# Designing a nanobody against an anti-sigma factor antagonist

The target is an anti-sigma factor antagonist from Streptosporangiaceae.

Target sequence: MDPSSCTHPLWMVCRVTGEVDIATAHALREHLLTALDQPGHRILLDLSAVTFMDASGLDVLVFVKRMAVRRGGALRLLAPPAAICRLLTASGLLGHFAMSHELEAPEQTELILPAT

Starting nanobody, numbered sequentially like the target: QVQLVESGGGLVQSGDSLRLSCTASGRTSSIYFMGWYRQAPGKRRELVADINHSGWTDYADSVKGRFTISRDNTKDTVYLQMNSLKPEDTAVYYCNAEGLPSLTDYWGKGTQVTVSS

The two are predicted to dock like this:
Amino acid sequence: MDPSSCTHPLWMVCRVTGEVDIATAHALREHLLTALDQPGHRILLDLSAVTFMDASGLDVLVFVKRMAVRRGGALRLLAPPAAICRLLTASGLLGHFAMSHELEAPEQTELILPAT
Amino acid sequence: QVQLVESGGGLVQSGDSLRLSCTASGRTSSIYFMGWYRQAPGKRRELVADINHSGWTDYADSVKGRFTISRDNTKDTVYLQMNSLKPEDTAVYYCNAEGLPSLTDYWGKGTQVTVSS
């Protein structure tokens, strides 16, 4: 008899607003690493309010996904704007990230990046 | 393509230190991560430590506090300082780089580290 009580893995939903560039990437990285400390190590990253992302932002996404996977979790992108999808495609990374396009997931944390 | 050349392996006693180095050449500007994996006989290759081009590091739990990875950005070289070595650290240590596009893996030939009691 298996005395199991399965709970569904809970995603830490993190919403990011603003520009991700070399001046803000470290703040995003630290925020997401803190979010990974939750049980399950699963992040749903809401990118719907990101207004700019360059290679610094890709570095964060790649790094955080690597950290999540090593801990047995995952990183999933929610509603990335078309510009981010184009950046991922141009970098050969589009298939590297799992994505959802539901725009109404409730966030559990929010990071508002300063304008630069 | 990226080529990786390792150095620094050897035979040491428990408690000793070693420093491994790995220099990348070729299309090094596309490298996101450089680091070290190790493989002991009969075991799977496992991550030891890596560092990305922004200096962000990750370590296997078994080496935290004893090993330190660092990068010389001007020479496309990474170092692994291995302190307080234990017999269970005995393995072939492989330099690894991951770069764009598609996070393609590149591997060195490996260097043997042997830690005797």
């Amino acid at each position: 008899m298996d005395p199991s009580s399965c709970t569904h893995p809970l995603w830490m939903v993190c919403r990011v607003t603003g520009e991700v560039d070399i001046a803000t990437a470290h703040a995003l990285r630290e925020h997401l690493l803190t979010a990974l400390d939750q049980p399950g190590h699963r992040i749903l990253l809401d990118l719907s309010a990101v207004t700019f992302m360059d290679a610094s932002g890709l570095d964060v996404l790649v790094f955080v996904k690597r950290m999540a996977v090593r801990r047995g979790g995952a990183l999933r992108l929610l509603a990335p704007p078309a510009a981010i999808c184009r950046l991922l495609t141009a970098s050969g990374l589009l298939g590297h990230f799992a994505m959802s396009h539901e725009l109404e997931a409730p966030e559990q944390t929010e990071l508002i990046l300063p304008a630069t | 393509q990226v080529q990786l050349v390792e150095s620094g392996g050897g035979l040491v006693q428990s408690g000793d230190s070693l420093r491994l180095s790995c220099t990348a050449s070729g299309r090094t500007s596309s490298i996101y991560f450089m680091g070290w994996y190790r493989q002991a006989p009969g075991k799977r290759r496992e991550l030891v430590a890596d560092i990305n081009h922004s200096g962000w590091t990750d370590y296997a739990d078994s080496v935290k506090g004893r090993f330190t990875i660092s990068r010389d950005n001007t020479k496309d070289t990474v170092y692994l300082q291995m302190n307080s070595l234990k017999p269970e650290d005995t393995a072939v240590y492989y330099c690894n780089a991951e770069g764009l596009p598609s996070l393609t893996d590149y591997w060195g030939k490996g260097t043997q580290v042997t830690v005797s009691s």

All structures and outcomes here come from computation, and none is measured experimentally.

## Trial 1

Swapping the nanobody's Tyr32 to Arg, Phe33 to Tyr and Asn52 to Leu brings a large predicted loss. In the reference, the best design so far, CDR1 meets helical target residues: Tyr32 hydrogen-bonds to Asp59, and Phe33 lies against Val62, Phe63 and Arg66. Asn52, in CDR2, grazes target Phe63. The variant cannot be placed reliably, so no single swap can be blamed.

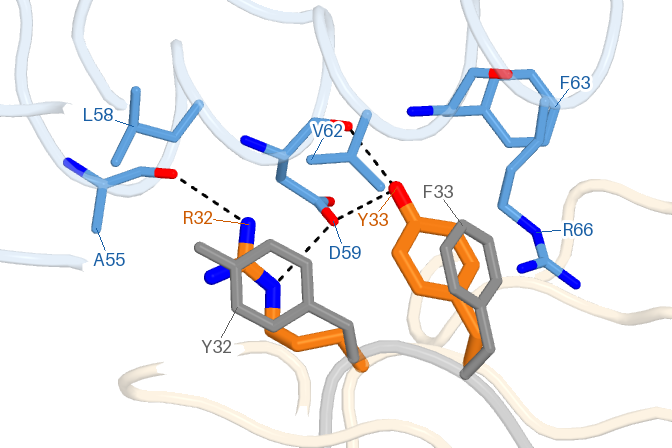
Phe33 to Tyr and Tyr32 to Arg near target Asp59, Val62, Phe63 and Arg66, with old side chains gray, new ones orange and target residues blue. Throughout, dashed lines are the polar contacts of just the one model drawn; the description keeps to bonds found in a majority of the models.

## Trial 2

With Asp58 to Gln in CDR2 and Pro101 to Arg in CDR3, computed binding goes down sharply. Asp58 forms a salt bridge with target Arg70, while Pro101 only brushes target Gly92. No dependable pose emerges. Removing an acid and adding a base plausibly suits this arginine-rich surface poorly.

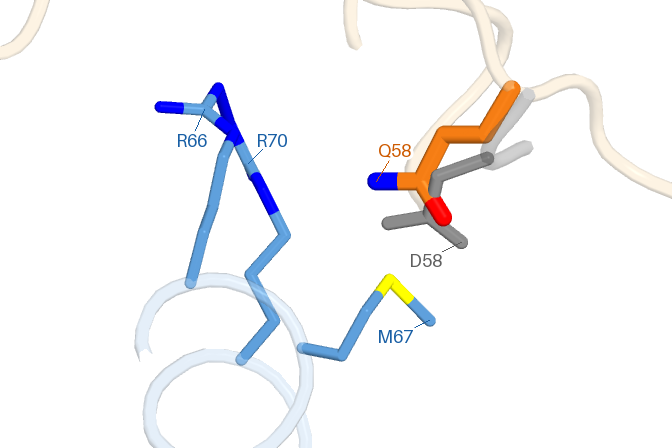
Asp58 to Gln beside target Arg66, Met67 and Arg70.

## Trial 3

The design carrying Asp50 to Asn and Leu100 to Asn ranks worse. Asp50, in CDR2, pairs with target Arg66 and Arg70, and Leu100, in CDR3, rests against target Leu93. The new binding mode is uncertain, but asparagine offers neither the charge of the first nor the hydrophobicity of the second.

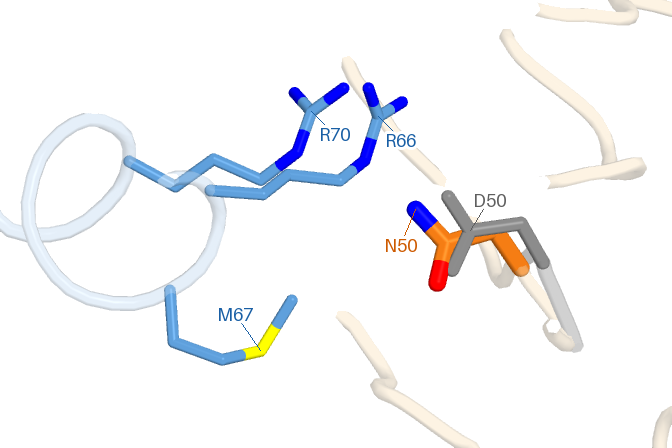
Asp50 to Asn beside target Arg66, Met67 and Arg70.

## Trial 4

Phe33 to Tyr, combined with Ser102 to Gly in CDR3, gives a predicted gain. Tyr33 keeps only the contact with target Arg66, and Gly102 skims target His96 where serine skimmed Gly92. The nanobody's Pro101 now meets target Leu93 and His96, while its Leu103 leaves His96. Glycine's flexibility may let the loop resettle, though the swaps are not separated. Both enter the reference.

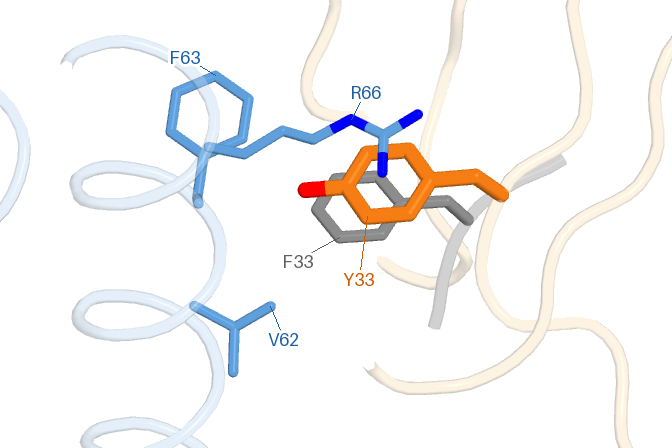
Phe33 to Tyr beside target Val62, Phe63 and Arg66.

## Trial 5

After Tyr32 to Phe, Ser54 to Asn and Gly99 to Val, predicted affinity increases greatly. Phe32 stays against target Val62 but lacks the hydroxyl that bonded to target Asp59. Asn54, in CDR2, now supplies a hydrogen bond to that acid, which serine scarcely reached. Val99, like the glycine, has no lasting target contact, though it might stiffen CDR3. All three swaps are carried forward and share the credit.

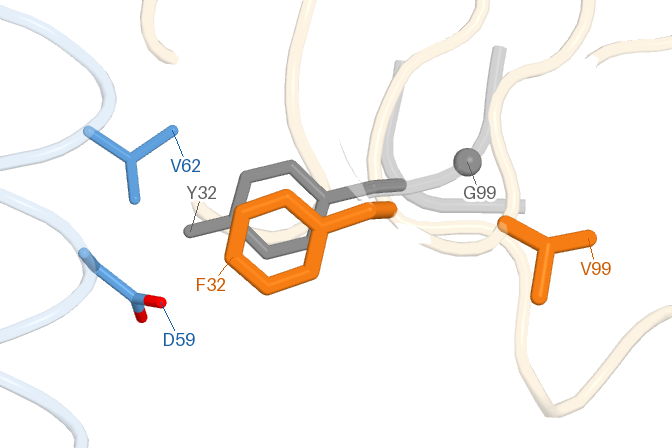
Tyr32 to Phe and Gly99 to Val, with target Asp59 and Val62.

## Trial 6

Tyr33 to Ser with His53 to Tyr ranks far worse. In the reference, Tyr33 leans on target Arg66, and His53 of CDR2 hydrogen-bonds to target Asp59. The variant has no trustworthy placement. Serine may leave a gap, or tyrosine may be too long to replace the histidine.

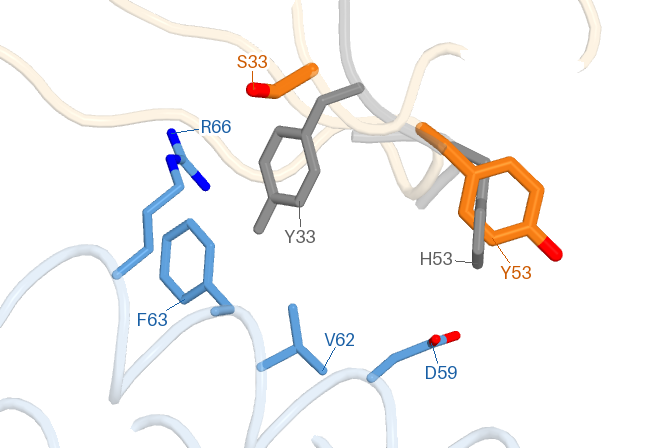
His53 to Tyr and Tyr33 to Ser near target Asp59, Val62, Phe63 and Arg66.

## Trial 7

Phe32 to Tyr, Tyr33 to Glu and Leu100 to Tyr together produce a predicted loss. Each new side chain finds partners on the target: Tyr32 bonds to the Asp59 backbone, Glu33 pairs with Arg66, and Tyr100 touches Leu58, Ser91 and Leu93. However, the nanobody's Asp50, Asn54 and Asp58 lose their links to target Arg66, Asp59 and Arg71, respectively. The new contacts seem to displace established ones.

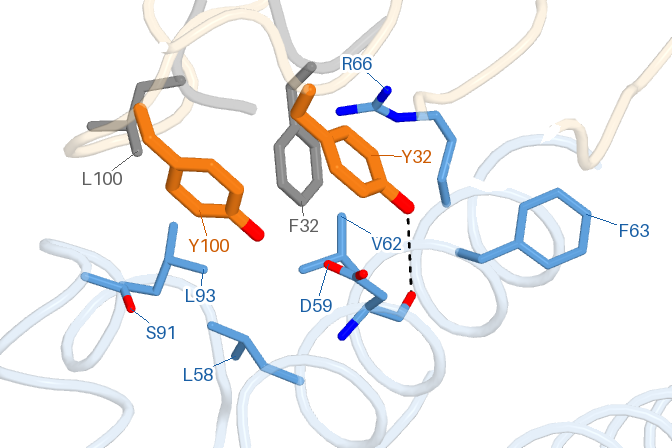
Leu100 to Tyr and Phe32 to Tyr near target Leu58, Asp59, Val62, Ser91 and Leu93.

## Trial 8

When CDR2 takes Trp56 to Phe and Thr57 to Leu, predicted affinity decreases steeply. Phe56 touches the same target residues as tryptophan, namely Arg29, Asp59, Val60 and Phe63, and position 57 stays peripheral. Yet the nanobody's Asp50 loses target Arg70, and its Asp58 loses target Arg71. The smaller ring may fill the site less well and shift the loop, although Leu57 could also contribute.

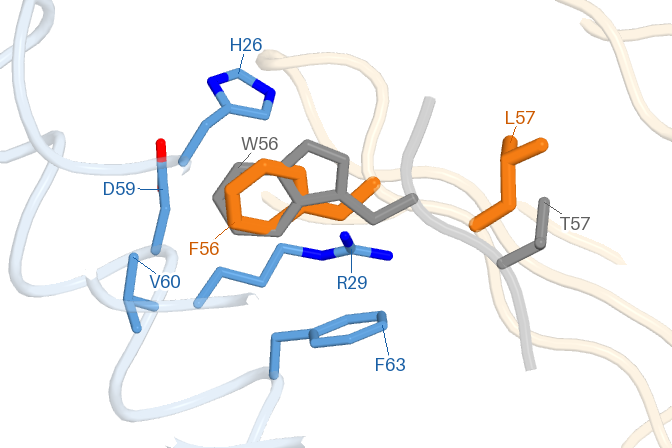
Trp56 to Phe and Thr57 to Leu near target Arg29, Asp59, Val60 and Phe63.

## Trial 9

Tyr33 to Phe with Leu103 to Lys leaves computed binding about level. Phe33 keeps target Arg66 and adds Val62, whereas Lys103, in CDR3, gives up leucine's contact with target His96. Either both swaps are mild here or their effects cancel. The reference stands.

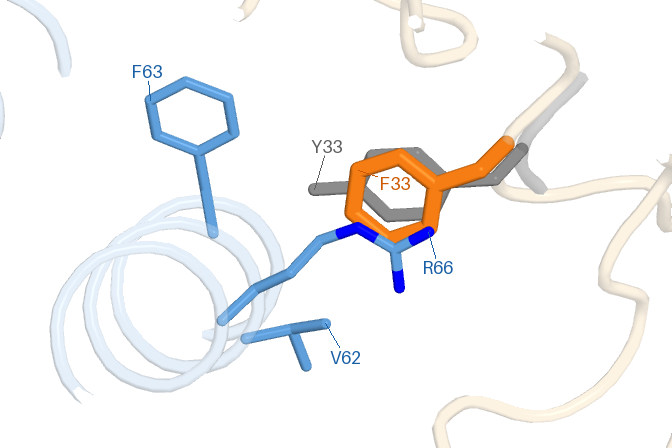
Tyr33 to Phe beside target Val62, Phe63 and Arg66.

## Trial 10

The variant with Thr57 to Ser and Tyr59 to Arg ranks about the same and is not kept. Position 57 grazes target Phe63 either way, and Arg59 loses tyrosine's faint contact with target Arg71. Both CDR2 positions lie at the rim, which probably explains their tolerance.

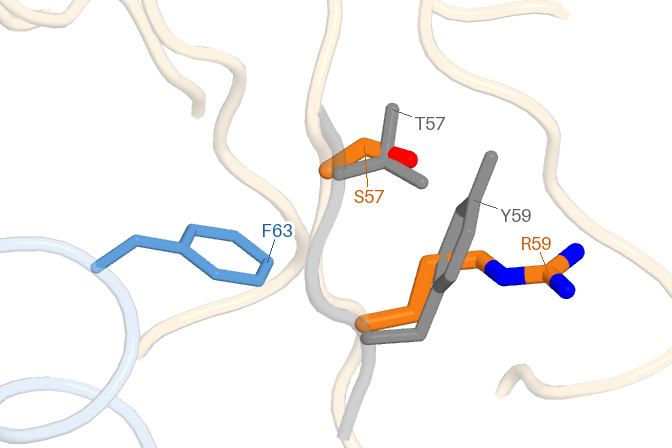
Thr57 to Ser and Tyr59 to Arg, with target Phe63.

## Trial 11

Phe32 to Arg, made alone, yields a predicted gain. Arg32 gives up the ring's contact with target Val62 and finds no stable partner, while the nanobody's Tyr33 and Leu103 both close against that valine. The benefit therefore looks indirect, perhaps from making room for those residues. Arg32 joins the reference. Since Arg32 and Tyr33 work together here, the loss in trial 1 probably reflects Leu52 or the earlier background.

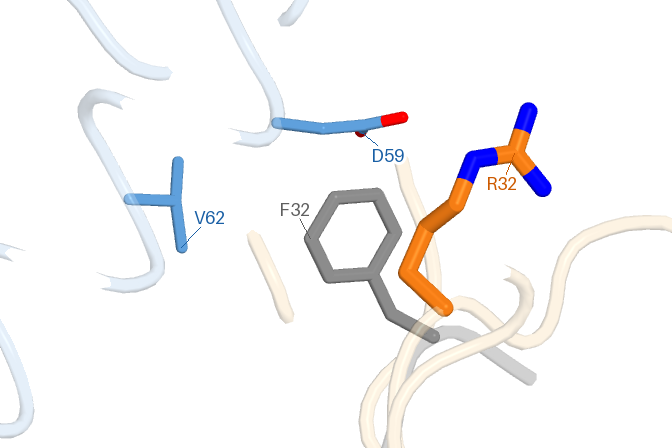
Phe32 to Arg near target Asp59 and Val62.

## Trial 12

Asp50 to Tyr sends computed binding far down. The ring lies against target Phe63 and Arg66, but the salt bridges to Arg66 and Arg70 disappear, as does the contact of framework Leu47 with target Arg70. This isolated swap, consistent with trial 3, suggests that the two arginines need a compact, negatively charged partner.

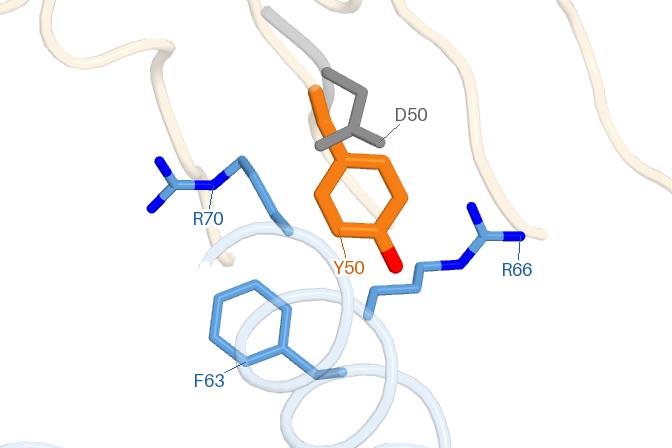
Asp50 to Tyr beside target Phe63, Arg66 and Arg70.

## Trial 13

Combining Tyr33 to Phe, Asn54 to Gly and Gly102 to Thr causes a large predicted loss. In the reference, Tyr33 covers target Val62, Phe63 and Arg66, Asn54 bonds to target Asp59, and the Gly102 backbone bonds to target Ser91 and His96. The variant's pose is unresolved. Glycine cannot supply asparagine's side-chain hydrogen bond, but any of the swaps could contribute.

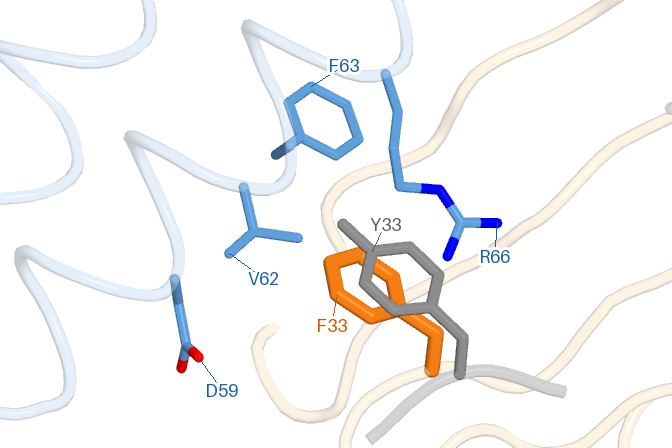
Tyr33 to Phe near target Asp59, Val62, Phe63 and Arg66.

## Trial 14

Gly102 to Thr on its own leaves predicted affinity essentially unchanged. Thr102 loses the backbone bonds to target Ser91 and His96, but the neighboring Pro101 bonds to His96 through its own backbone and meets target Gly92. CDR3 appears to compensate, so this swap alone is unlikely to explain trial 13. The reference keeps glycine.

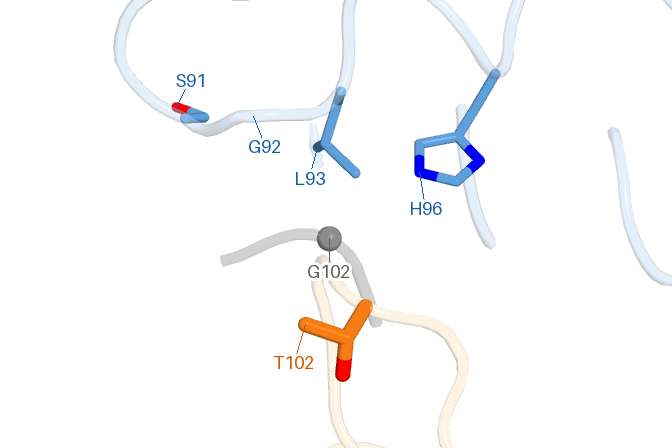
Gly102 to Thr near target Ser91, Gly92, Leu93 and His96.

## Trial 15

For Gly102 to Lys, the ranking hardly moves. Lys102 preserves the backbone bonds to target Ser91 and His96 and adds contact with Gly92, in a target loop. Such bonds need no particular side chain, and this position evidently has room for a long one. The swap is not adopted.

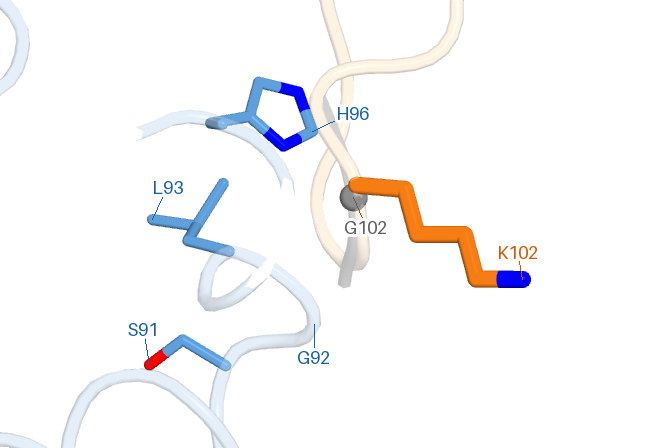
Gly102 to Lys near target Ser91, Gly92, Leu93 and His96.

## Trial 16

Leu103 to Ser brings no clear predicted gain or loss. Leucine rests against target Val62, Leu93 and His96, whereas serine just reaches His96. The nanobody's Pro101 again picks up contacts, with target Ser91, Gly92 and His96, which may offset the missing hydrophobic bulk. Leucine stays in the reference.

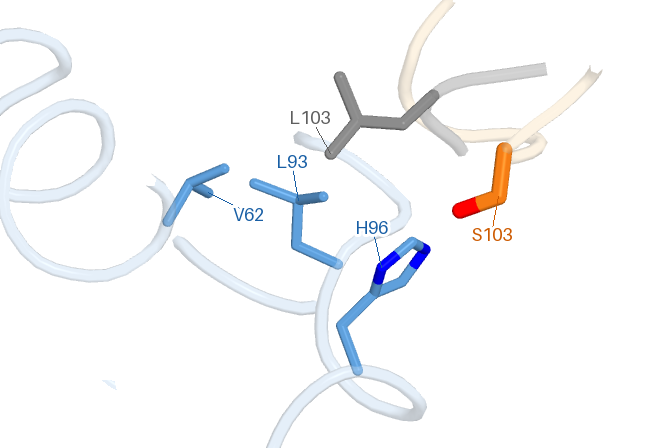
Leu103 to Ser near target Val62, Leu93 and His96.

## Trial 17

With Tyr33 to Phe as the only swap, the design ranks worse. Both rings touch target Val62, Phe63 and Arg66, so their own contacts do not explain the difference. Elsewhere, the nanobody's His53 fits less closely against target Asp59, Leu100 leaves target Leu93, and Gly102 loses its bond to target Ser91. The hydroxyl may help seat the nanobody in this background, although trial 9 tolerated its removal alongside Lys103 and Phe32.

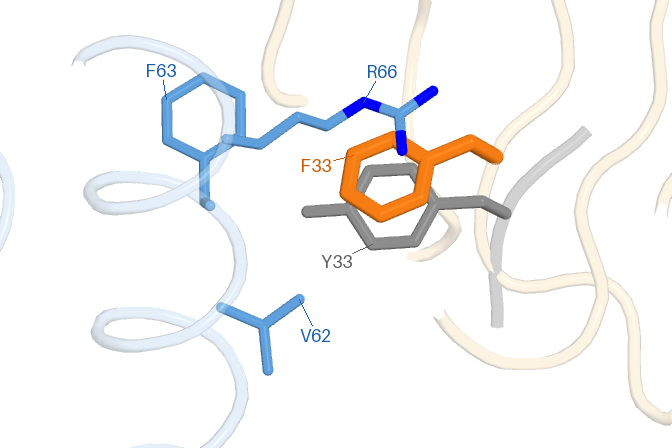
Tyr33 to Phe beside target Val62, Phe63 and Arg66.

## What the target wants from a binder

The best design is the reference from trial 11, which ranks far better than the start and has a confidently predicted interface. It carries Tyr32 to Arg, Phe33 to Tyr, Ser54 to Asn, Gly99 to Val and Ser102 to Gly.

Final nanobody: QVQLVESGGGLVQSGDSLRLSCTASGRTSSIRYMGWYRQAPGKRRELVADINHNGWTDYADSVKGRFTISRDNTKDTVYLQMNSLKPEDTAVYYCNAEVLPGLTDYWGKGTQVTVSS

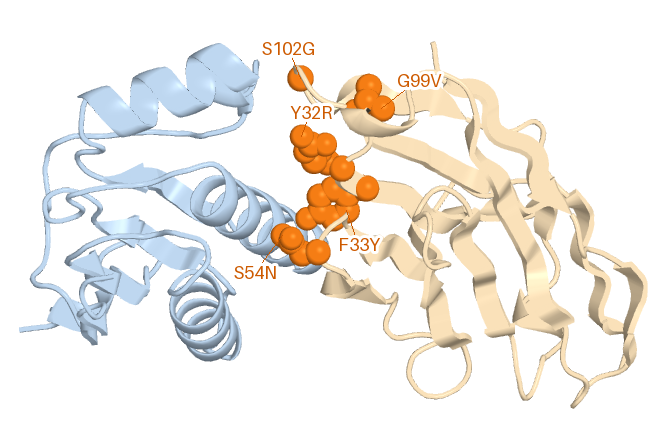
The final complex, with the target pale blue, the nanobody pale orange and side chains that differ from the start as orange spheres.

The predictions favor acids facing the target's helical arginines. The nanobody's Asp50 pairs with Arg66 and Arg70, its Asp58 with Arg70 and Arg71, and its Glu98 with Arg66. Asp50 has the most direct support, while Glu98 is untested. Framework Tyr37 and Leu47 also meet target Arg70.

Next to these charges, the models favor aromatic rings: Tyr33 over target Val62, Phe63 and Arg66, and Trp56 against target Arg29, Asp59, Val60 and Phe63. Target Asp59 appears best served by hydrogen-bond donors, here His53 and Asn54. The evidence for nanobody positions 53, 54 and 56 comes only from combined swaps.

At position 32, arginine is preferred to phenylalanine despite having no steady target contact. CDR3 reaches target Leu93 through Leu100 and Leu103, and target Ser91 and His96 through its backbone, but positions 102 and 103 accept varied side chains, as do 57 and 59 in CDR2. The predictions argue against removing the acids, shrinking the rings at 33 and 56, or adding contacts at the expense of existing salt bridges and hydrogen bonds.